Single replacements in a minibinder against a Vibrio glycoside hydrolase family 108 protein

The target, a Vibrio glycoside hydrolase family 108 protein or possibly one domain of it, had the sequence: MNYPQEYLVAIDRILGHEGKYQNHYDDHGNWTGGKVGQGVRKGTKFGISAASYPDLDIKSLTREQVKEIYYRDFWLRLGGEAFHKALMYQILDASVHHGCWRAIVFLQRCVNANPDGYYGPKTEAAVKAAELNDTLMLFIAERLDFMNDLTLWAQFSRGWSQRIVENLRFAALDN

The starting binder, 67 residues long, had the sequence: MEKKVKVVLKISKTANGLRYRLWALVDDKDVSITPVEPYDPKKPPKGMWVLVDGERVWVEATEEELQ

The predicted pose of the binder on its target:
């Protein structure tokens, strides 16, 4: 286990809110087929869902297994050491909450890139060319704007707003 | 002496439509996979970054058989 320090800080922030195993019937993410009633209901733990990882034993995931998954499949995929640690934390946190595709769309809208949700060399170059603090502010704004339009906003807005506040403070600390 | 690196696009048909995942292999060993995501055949993913000997390398995807 030889993770960069920047990753350890980011993942500890994200997993610092211990991810309780949940297996609610009506949650599409808990089903390996990606829709309620389709495949096997295996649940979600630490933000790792049966819909996204249909072959994993979700209930038995350990914190260390989850750290390896997020490093291998998210962190390295979404910039890794290519970007400033402040931005990498924000991208990773968004990808855990909203999924990789959505997080990449937020990022692309903040810079001069096509918002197709696919992270590649053109997106990486556009982010490297953008001003860091502008990108941080715009990224968090995109995220809040998206959440404000969700039908679940009325139910979860207090918690989601507090996460945005926390992330603004992290952006100011890390930049 | 370069390592053999490839990225495979695997597409599956589910009750929730077409889904995909990318699999990165170095010397035929799985080193990374993406979460399963909705697939749009008009806008296929083109590849992914793969860690090879400590360096990130962009690798274009090769499509496999549909499931």
């Amino acid at each position: 286990m030889n993770y960069p320090q920047e990753y350890l800080v980011a993942i500890d922030r994200i997993l610092g809110h211990e991810g309780k195993y949940q297996n609610h019937y009506d949650d599409h993410g808990n089903w390996t087929g990606g829709k309620v009633g389709q495949g096997v209901r295996k649940g979600t733990k630490f933000g790792i869902s049966a819909a996204s990882y249909p072959d994993l034993d979700i209930k038995s995931l350990t914190r260390e297994q989850v750290k390896e998954i997020y490093y291998r499949d998210f962190w390295l995929r979404l910039g890794g050491e290519a970007f400033h640690k402040a931005l990498m934390y924000q991208i990773l946190d968004a990808s855990v909450h909203h999924g990789c595709w959505r997080a990449i769309v937020f990022l692309q809208r903040c810079v001069n890139a096509n918002p197709d949700g696919y992270y590649g060399p053109k997106t990486e170059a556009a982010v490297k060319a953008a001003e860091l603090n502008d990108t941080l502010m715009l990224f968090i704004a995109e995220r809040l704007d998206f959440m404000n339009d969700l039908t679940l906003w009325a139910q979860f807005s207090r918690g989601w707003s507090q996460r945005i506040v926390e992330n603004l403070r992290f952006a100011a600390l890390d930049n | 002496m370069e390592k053999k690196v490839k990225v495979v696009l695997k597409i599956s048909k589910t009750a929730n439509g077409l889904r995909y995942r990318l699999w990165a292999l170095v010397d035929d060993k799985d080193v990374s996979i993406t979460p399963v995501e909705p697939y749009d055949p008009k806008k296929p993913p083109k590849g992914m970054w793969v860690l090879v000997d400590g360096e990130r390398v962009w690798v274009e995807a090769t499509e496999e058989e549909l499931q």

The site spanned several target loops and helices. The binder's second strand and nearby loops met target Gly33, Lys35 and Ala51 to Pro54, while its third strand lay against the helical Arg72 and Asp73. Its fourth and fifth strands faced target Leu76, Gly79 and the stretch from Tyr119 to Glu124.

All structures were computed rather than measured, so every effect on binding was a prediction. Each step made one replacement in the baseline, meaning the best design up to that point, and was judged against it.

1. Swapping in p.Pro45Ile was predicted to leave a weaker binder. Pro45, in a binder loop, had rested against target Tyr118, and the isoleucine variant could not be placed on the target with confidence. Proline restrains a loop and stacks well on aromatic rings, so either property may have been missed.

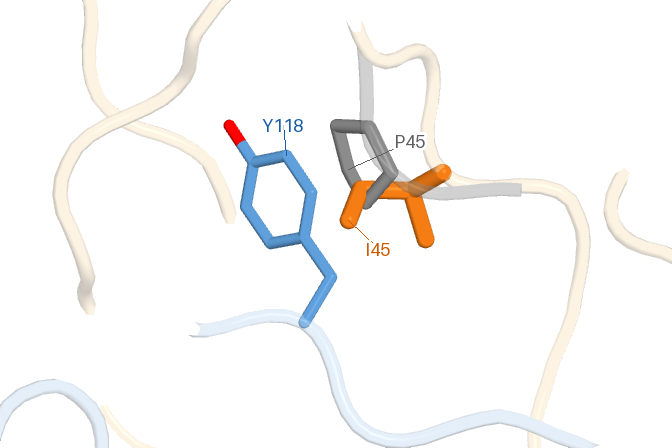
The p.Pro45Ile replacement, with the old side chain in gray, the new one in orange and target Tyr118 in blue. Each close-up shows one of several predicted models, with close polar atoms joined by dashes; the discussion ignores those that don't recur across predictions.

2. In the model, p.Pro35Ile rendered the binder far less sticky toward the target. This loop proline had nestled against target Ser52, Tyr53 and Phe74. No reliable arrangement emerged for the variant, so it could only be inferred that a compact, rigid ring suited this aromatic patch better than a branched chain.

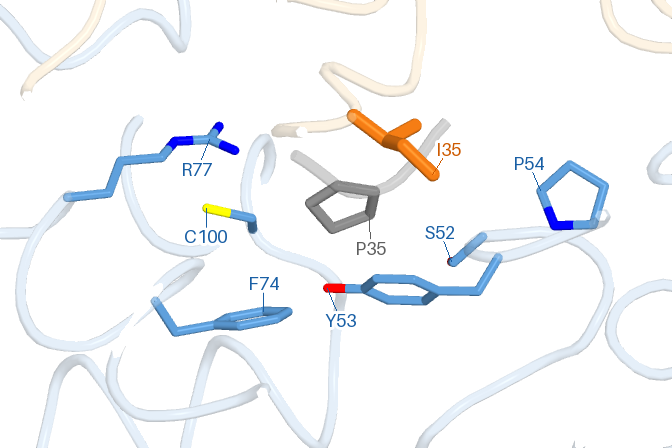
The p.Pro35Ile replacement among target residues including Ser52, Tyr53 and Phe74.

3. The computed verdict on p.Trp49Phe was greatly improved binding, and the variant became the baseline. On the binder's fourth strand, tryptophan had lain against target Tyr119, Pro121 and Glu124. Phenylalanine kept these partners and added Gly120, while binder Arg21 gained a salt bridge to target Asp55. The smaller ring plausibly sat closer to the target backbone, which glycine leaves exposed.

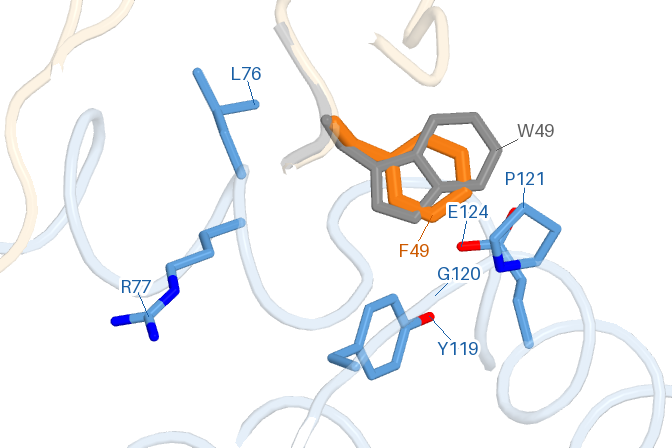
The p.Trp49Phe replacement with target residues including Tyr119, Gly120, Pro121 and Glu124.

4. With p.Val36Thr, predicted binding deteriorated relative to the new baseline. Valine, in a binder loop, had formed a backbone-to-backbone hydrogen bond with target Ser52 and leaned on Ser52 and Pro54. Threonine only grazed target Ala51 and Ser52. Since the two side chains are similar in shape, exchanging a methyl for a hydroxyl probably disturbed a nonpolar contact.

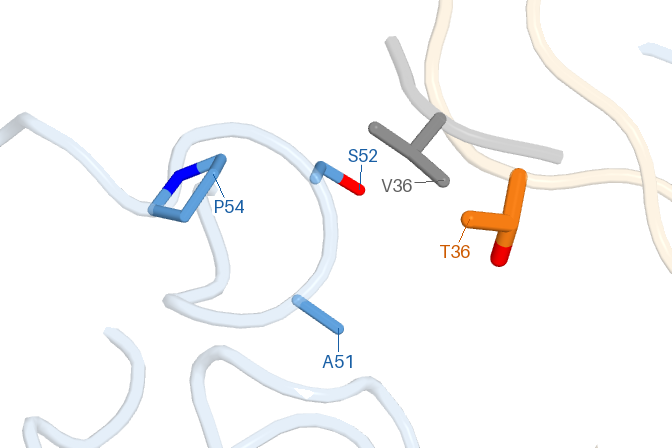
The p.Val36Thr replacement beside target Ala51, Ser52 and Pro54.

5. For p.Gly54Met, expected affinity was lower than that of the baseline. The binder's loop glycine had made marginal contact with target Glu81, and methionine found no consistent partner. The contacts did not explain the loss, although the loop may have needed the backbone freedom of glycine.

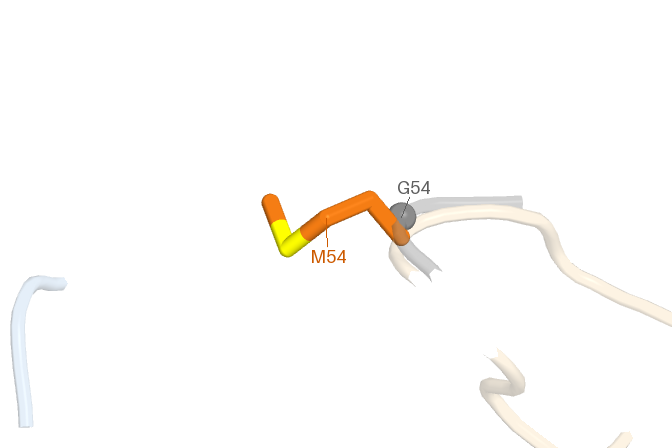
The p.Gly54Met replacement, with no target residue near enough to be drawn.

6. Introducing p.Arg56His was predicted to leave a much weaker binder. From the fifth strand, arginine had hydrogen-bonded to the backbone of target Leu76 and Gly79, lain against Gly79 and formed a salt bridge with Glu124. The variant had no dependable placement. Histidine, shorter and mostly uncharged, presumably could not span the same partners.

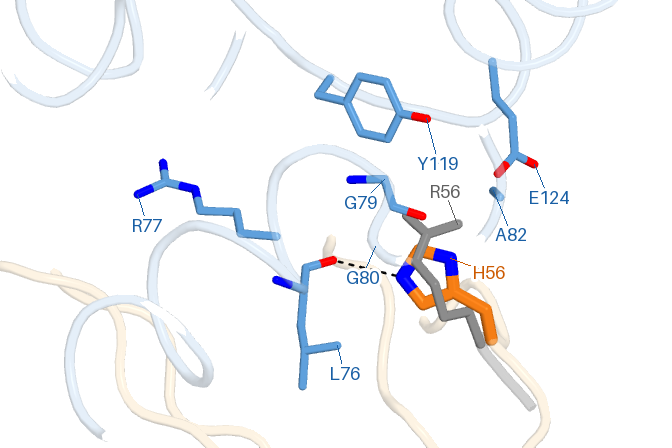
The p.Arg56His replacement with target residues including Leu76, Gly79 and Glu124.

7. As modelled, p.Arg56Asp rendered the binder far less adherent to the target. Its position was too uncertain for new contacts to be assigned. An aspartate side chain cannot donate the hydrogen bonds that arginine had offered the target backbone, and its negative charge may also have repelled target Glu124.

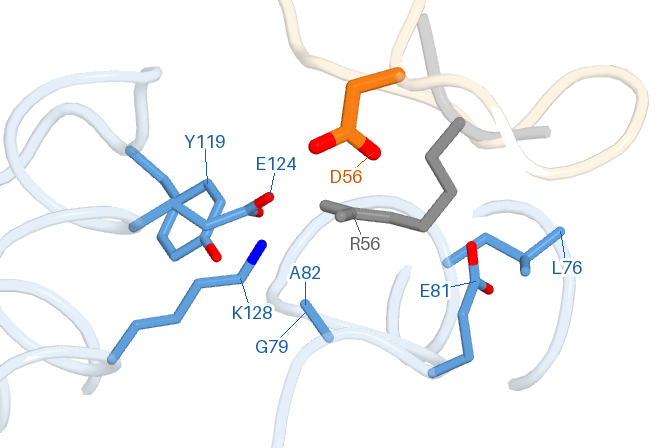
The p.Arg56Asp variant laid onto the earlier design's pose, with target residues including Leu76, Gly79 and Glu124.

8. The verdict on p.Arg56Asn was sharply reduced predicted binding. Again no trustworthy complex was obtained. Asparagine is neutral and can donate hydrogen bonds, so repulsion alone could not account for the losses at this position. Together, the three variants suggested a need for the reach and positive charge of arginine, which stayed in the baseline.

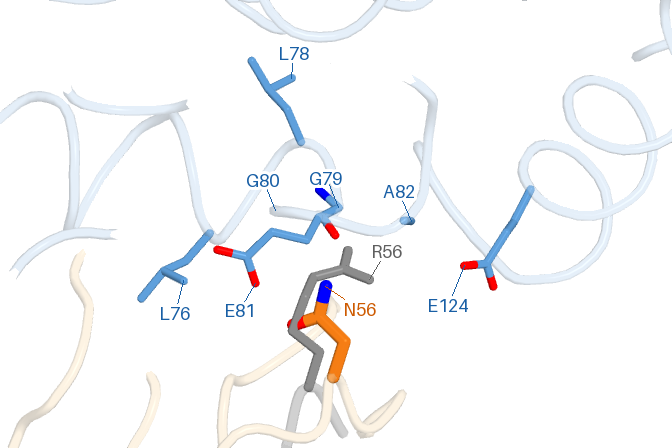
The p.Arg56Asn replacement near target residues including Leu76, Gly79 and Glu124.

9. With p.Phe49Asn, modelled binding fell far below the baseline. The phenyl ring had covered target Tyr119, Gly120, Pro121 and Glu124, whereas asparagine merely brushed Leu76, Arg77, Tyr119 and Glu124. Smaller was therefore not simply better: the position appeared to need a broad nonpolar face, which phenylalanine presented better than tryptophan.

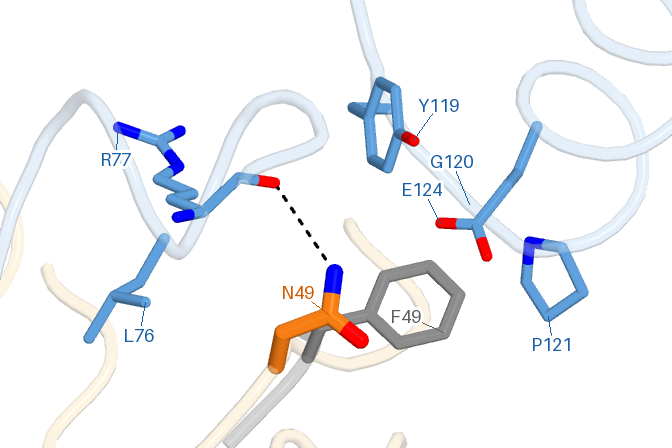
The p.Phe49Asn replacement with target Leu76, Arg77, Tyr119, Gly120, Pro121 and Glu124.

10. For p.Ile33Met, predicted affinity was higher, and the replacement joined Phe49 in the baseline. This third-strand residue kept its backbone hydrogen bond to target Asp73 and now also reached Tyr53, perhaps because a flexible, sulfur-containing chain settles readily against an aromatic ring. Elsewhere, binder Pro35 gained contact with target Cys100, and binder Arg56 bonded to the backbone of target Arg77. Binder Arg21 traded its salt bridge with target Asp55 for a bond to the Ser52 backbone, while binder Ser32 lost its hydrogen bonds to target Arg72 and Asp73.

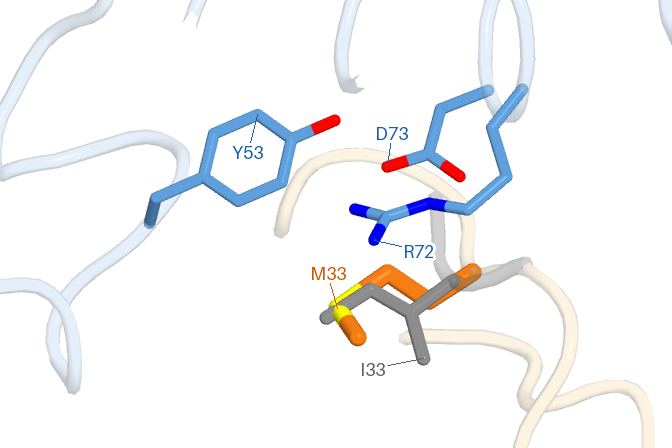
The p.Ile33Met replacement beside target Tyr53, Arg72 and Asp73.

11. Swapping in p.Pro44Leu was expected to weaken the binder. Both residues only skimmed target Tyr118 from this loop position. Binder Ser32 recovered its hydrogen bonds and binder Lys43 settled against Tyr118, but binder Pro35 parted from target Cys100. These mixed changes gave no clear explanation, though lost loop rigidity was one possibility.

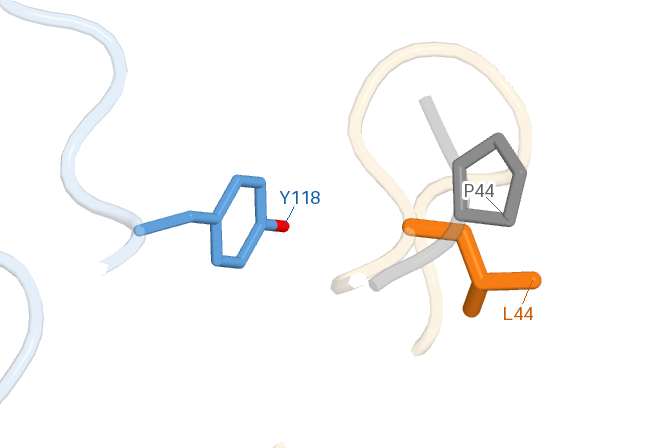
The p.Pro44Leu replacement next to target Tyr118.

12. In the model, p.Val36Glu made the binder much less sticky. Glutamate retained the backbone bond to target Ser52 and the contact with Pro54, but no longer fitted closely against Ser52. Binder Asn16 also lost target Lys35, and binder Arg19 lost its bonds to the backbone of target Thr32 and Gly33. As with threonine, a polar side chain seemed poorly suited to the place of valine.

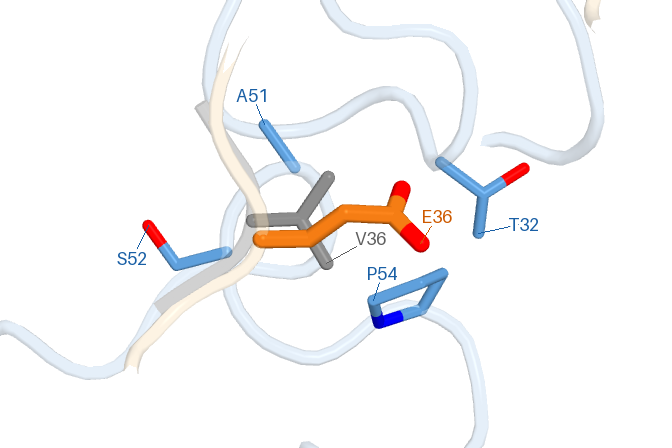
The p.Val36Glu replacement with target Thr32, Ala51, Ser52 and Pro54.

13. The computed verdict on p.Trp58Tyr was essentially unchanged binding, and tryptophan was retained. On the binder's fifth strand, either ring lay over target Gly120 and Pro121. A single aromatic ring was apparently enough to cover this part of the target loop.

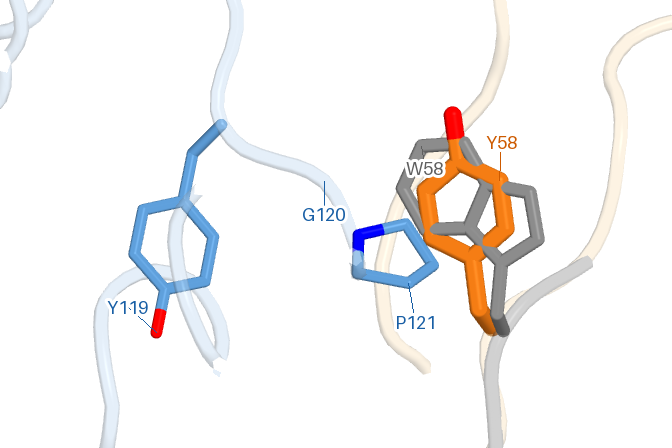
The p.Trp58Tyr replacement beside target Tyr119, Gly120 and Pro121.

14. With p.Asn16Phe, predicted binding held about steady, and the baseline stood. Asparagine, in a binder loop, had touched target Lys35, and phenylalanine reached both Lys35 and Gln38. The added contact brought no evident benefit, possibly because these flexible, polar side chains offered a ring little shelter from water.

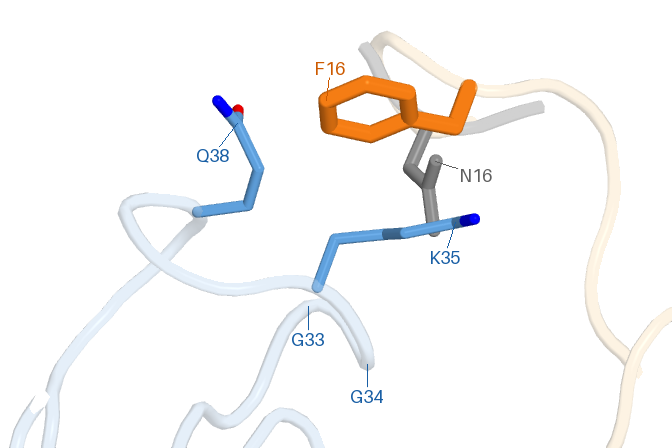
The p.Asn16Phe replacement with target Gly33, Gly34, Lys35 and Gln38.

15. For p.Glu37Gln, expected affinity was similar to that of the baseline, which was kept. The binder's loop glutamate had lightly touched target Cys100 and Trp101, and glutamine grazed only Trp101. Because the replacement preserved length while removing charge, the charge appeared to contribute little.

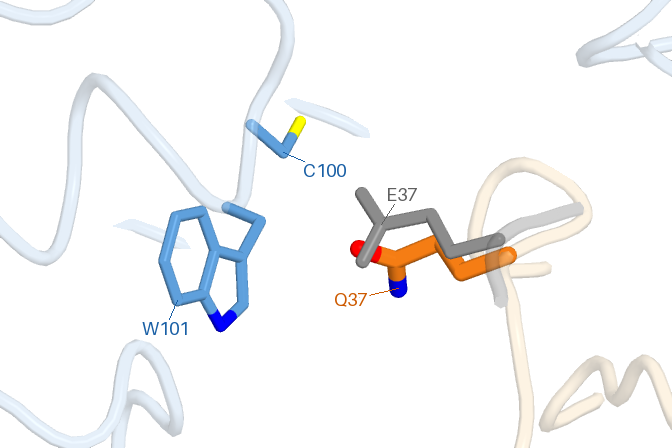
The p.Glu37Gln replacement near target Cys100 and Trp101.

16. Introducing p.Trp58Met was predicted to leave a far weaker binder. Methionine kept target Pro121 but lost Gly120. Other contacts shifted too: binder Ala15, Arg21 and Met48 gained target Lys35, Asp55 and Tyr118, respectively, while binder Arg21, Ser32 and Met33 lost target Ser52, Arg72 and Tyr53. Given that tyrosine had been tolerated, the missing feature was probably a flat aromatic face.

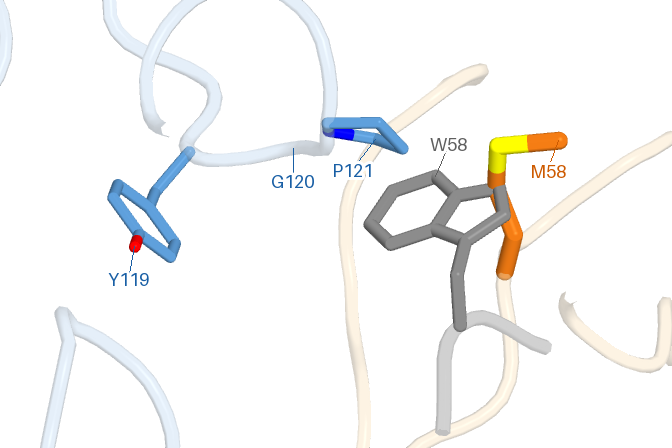
The p.Trp58Met replacement with target Tyr119, Gly120 and Pro121.

17. As modelled, p.Arg21Leu rendered the binder far less adherent. From the second strand, arginine had hydrogen-bonded to the backbone of target Ser52, whereas leucine, whose side chain has no donor, made no lasting contact. Binder Arg19 also lost its bonds to target Thr32 and Gly33, and binder Pro35 left Ser52. Arg21 thus seemed to help hold this side of the interface in place.

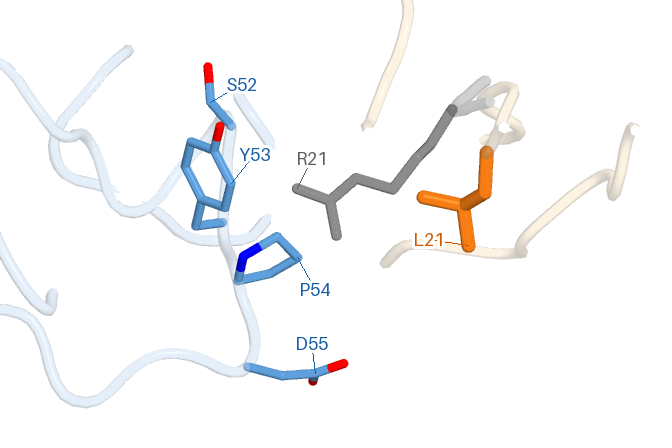
The p.Arg21Leu replacement with target Ser52, Tyr53, Pro54 and Asp55.

18. The verdict on p.Glu37Asp was greatly reduced predicted binding. Where glutamate had hardly engaged the target, aspartate hydrogen-bonded to the backbone of target Trp101, but binder Pro35 lost target Ser52, Tyr53 and Phe74. Since glutamine had been tolerated, length seemed to matter more than charge. The shorter chain may have made its new bond by drawing the loop off its seat.

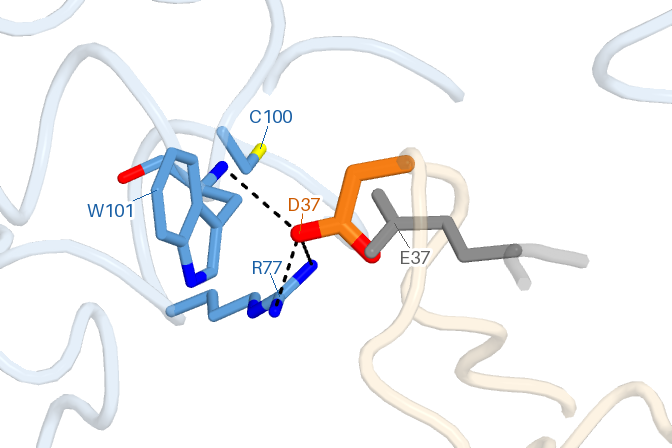
The p.Glu37Asp replacement, with the old binder laid onto the new pose, beside target Arg77, Cys100 and Trp101.

The best design overall carried p.Ile33Met/p.Trp49Phe and was predicted, with a confidently modelled interface, to bind far better than the starting binder. Its sequence was: MEKKVKVVLKISKTANGLRYRLWALVDDKDVSMTPVEPYDPKKPPKGMFVLVDGERVWVEATEEELQ

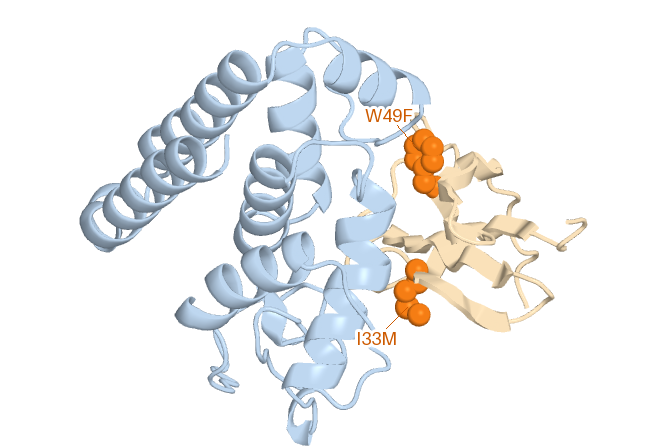
The whole final complex, with the target in pale blue, the binder in pale orange and the side chains of p.Ile33Met/p.Trp49Phe as orange spheres.

Taken together, the predictions favored aromatic faces over target Gly120 and Pro121, with phenylalanine at binder position 49 and tryptophan or tyrosine at 58. They also favored long, positively charged hydrogen-bond donors: binder Arg56 for target Glu124 and the backbone around Leu76 to Gly79, and binder Arg21 for the backbone of target Ser52. Around target Ser52 to Pro54, the preferred binder side chains were nonpolar, namely a flexible methionine at 33, a rigid proline at 35 and valine at 36.

Binder position 16 tolerated phenylalanine and position 37 tolerated glutamine, neither with a predicted gain. The predictions disfavored polar side chains at 36, loss of the ring at 49 or 58, shorter substitutes for Arg21 or Arg56, and aspartate at 37. They also argued against placing bulkier nonpolar residues at binder Pro44, Pro45 or Gly54, where loop shape may have mattered even when direct contact with the target was slight.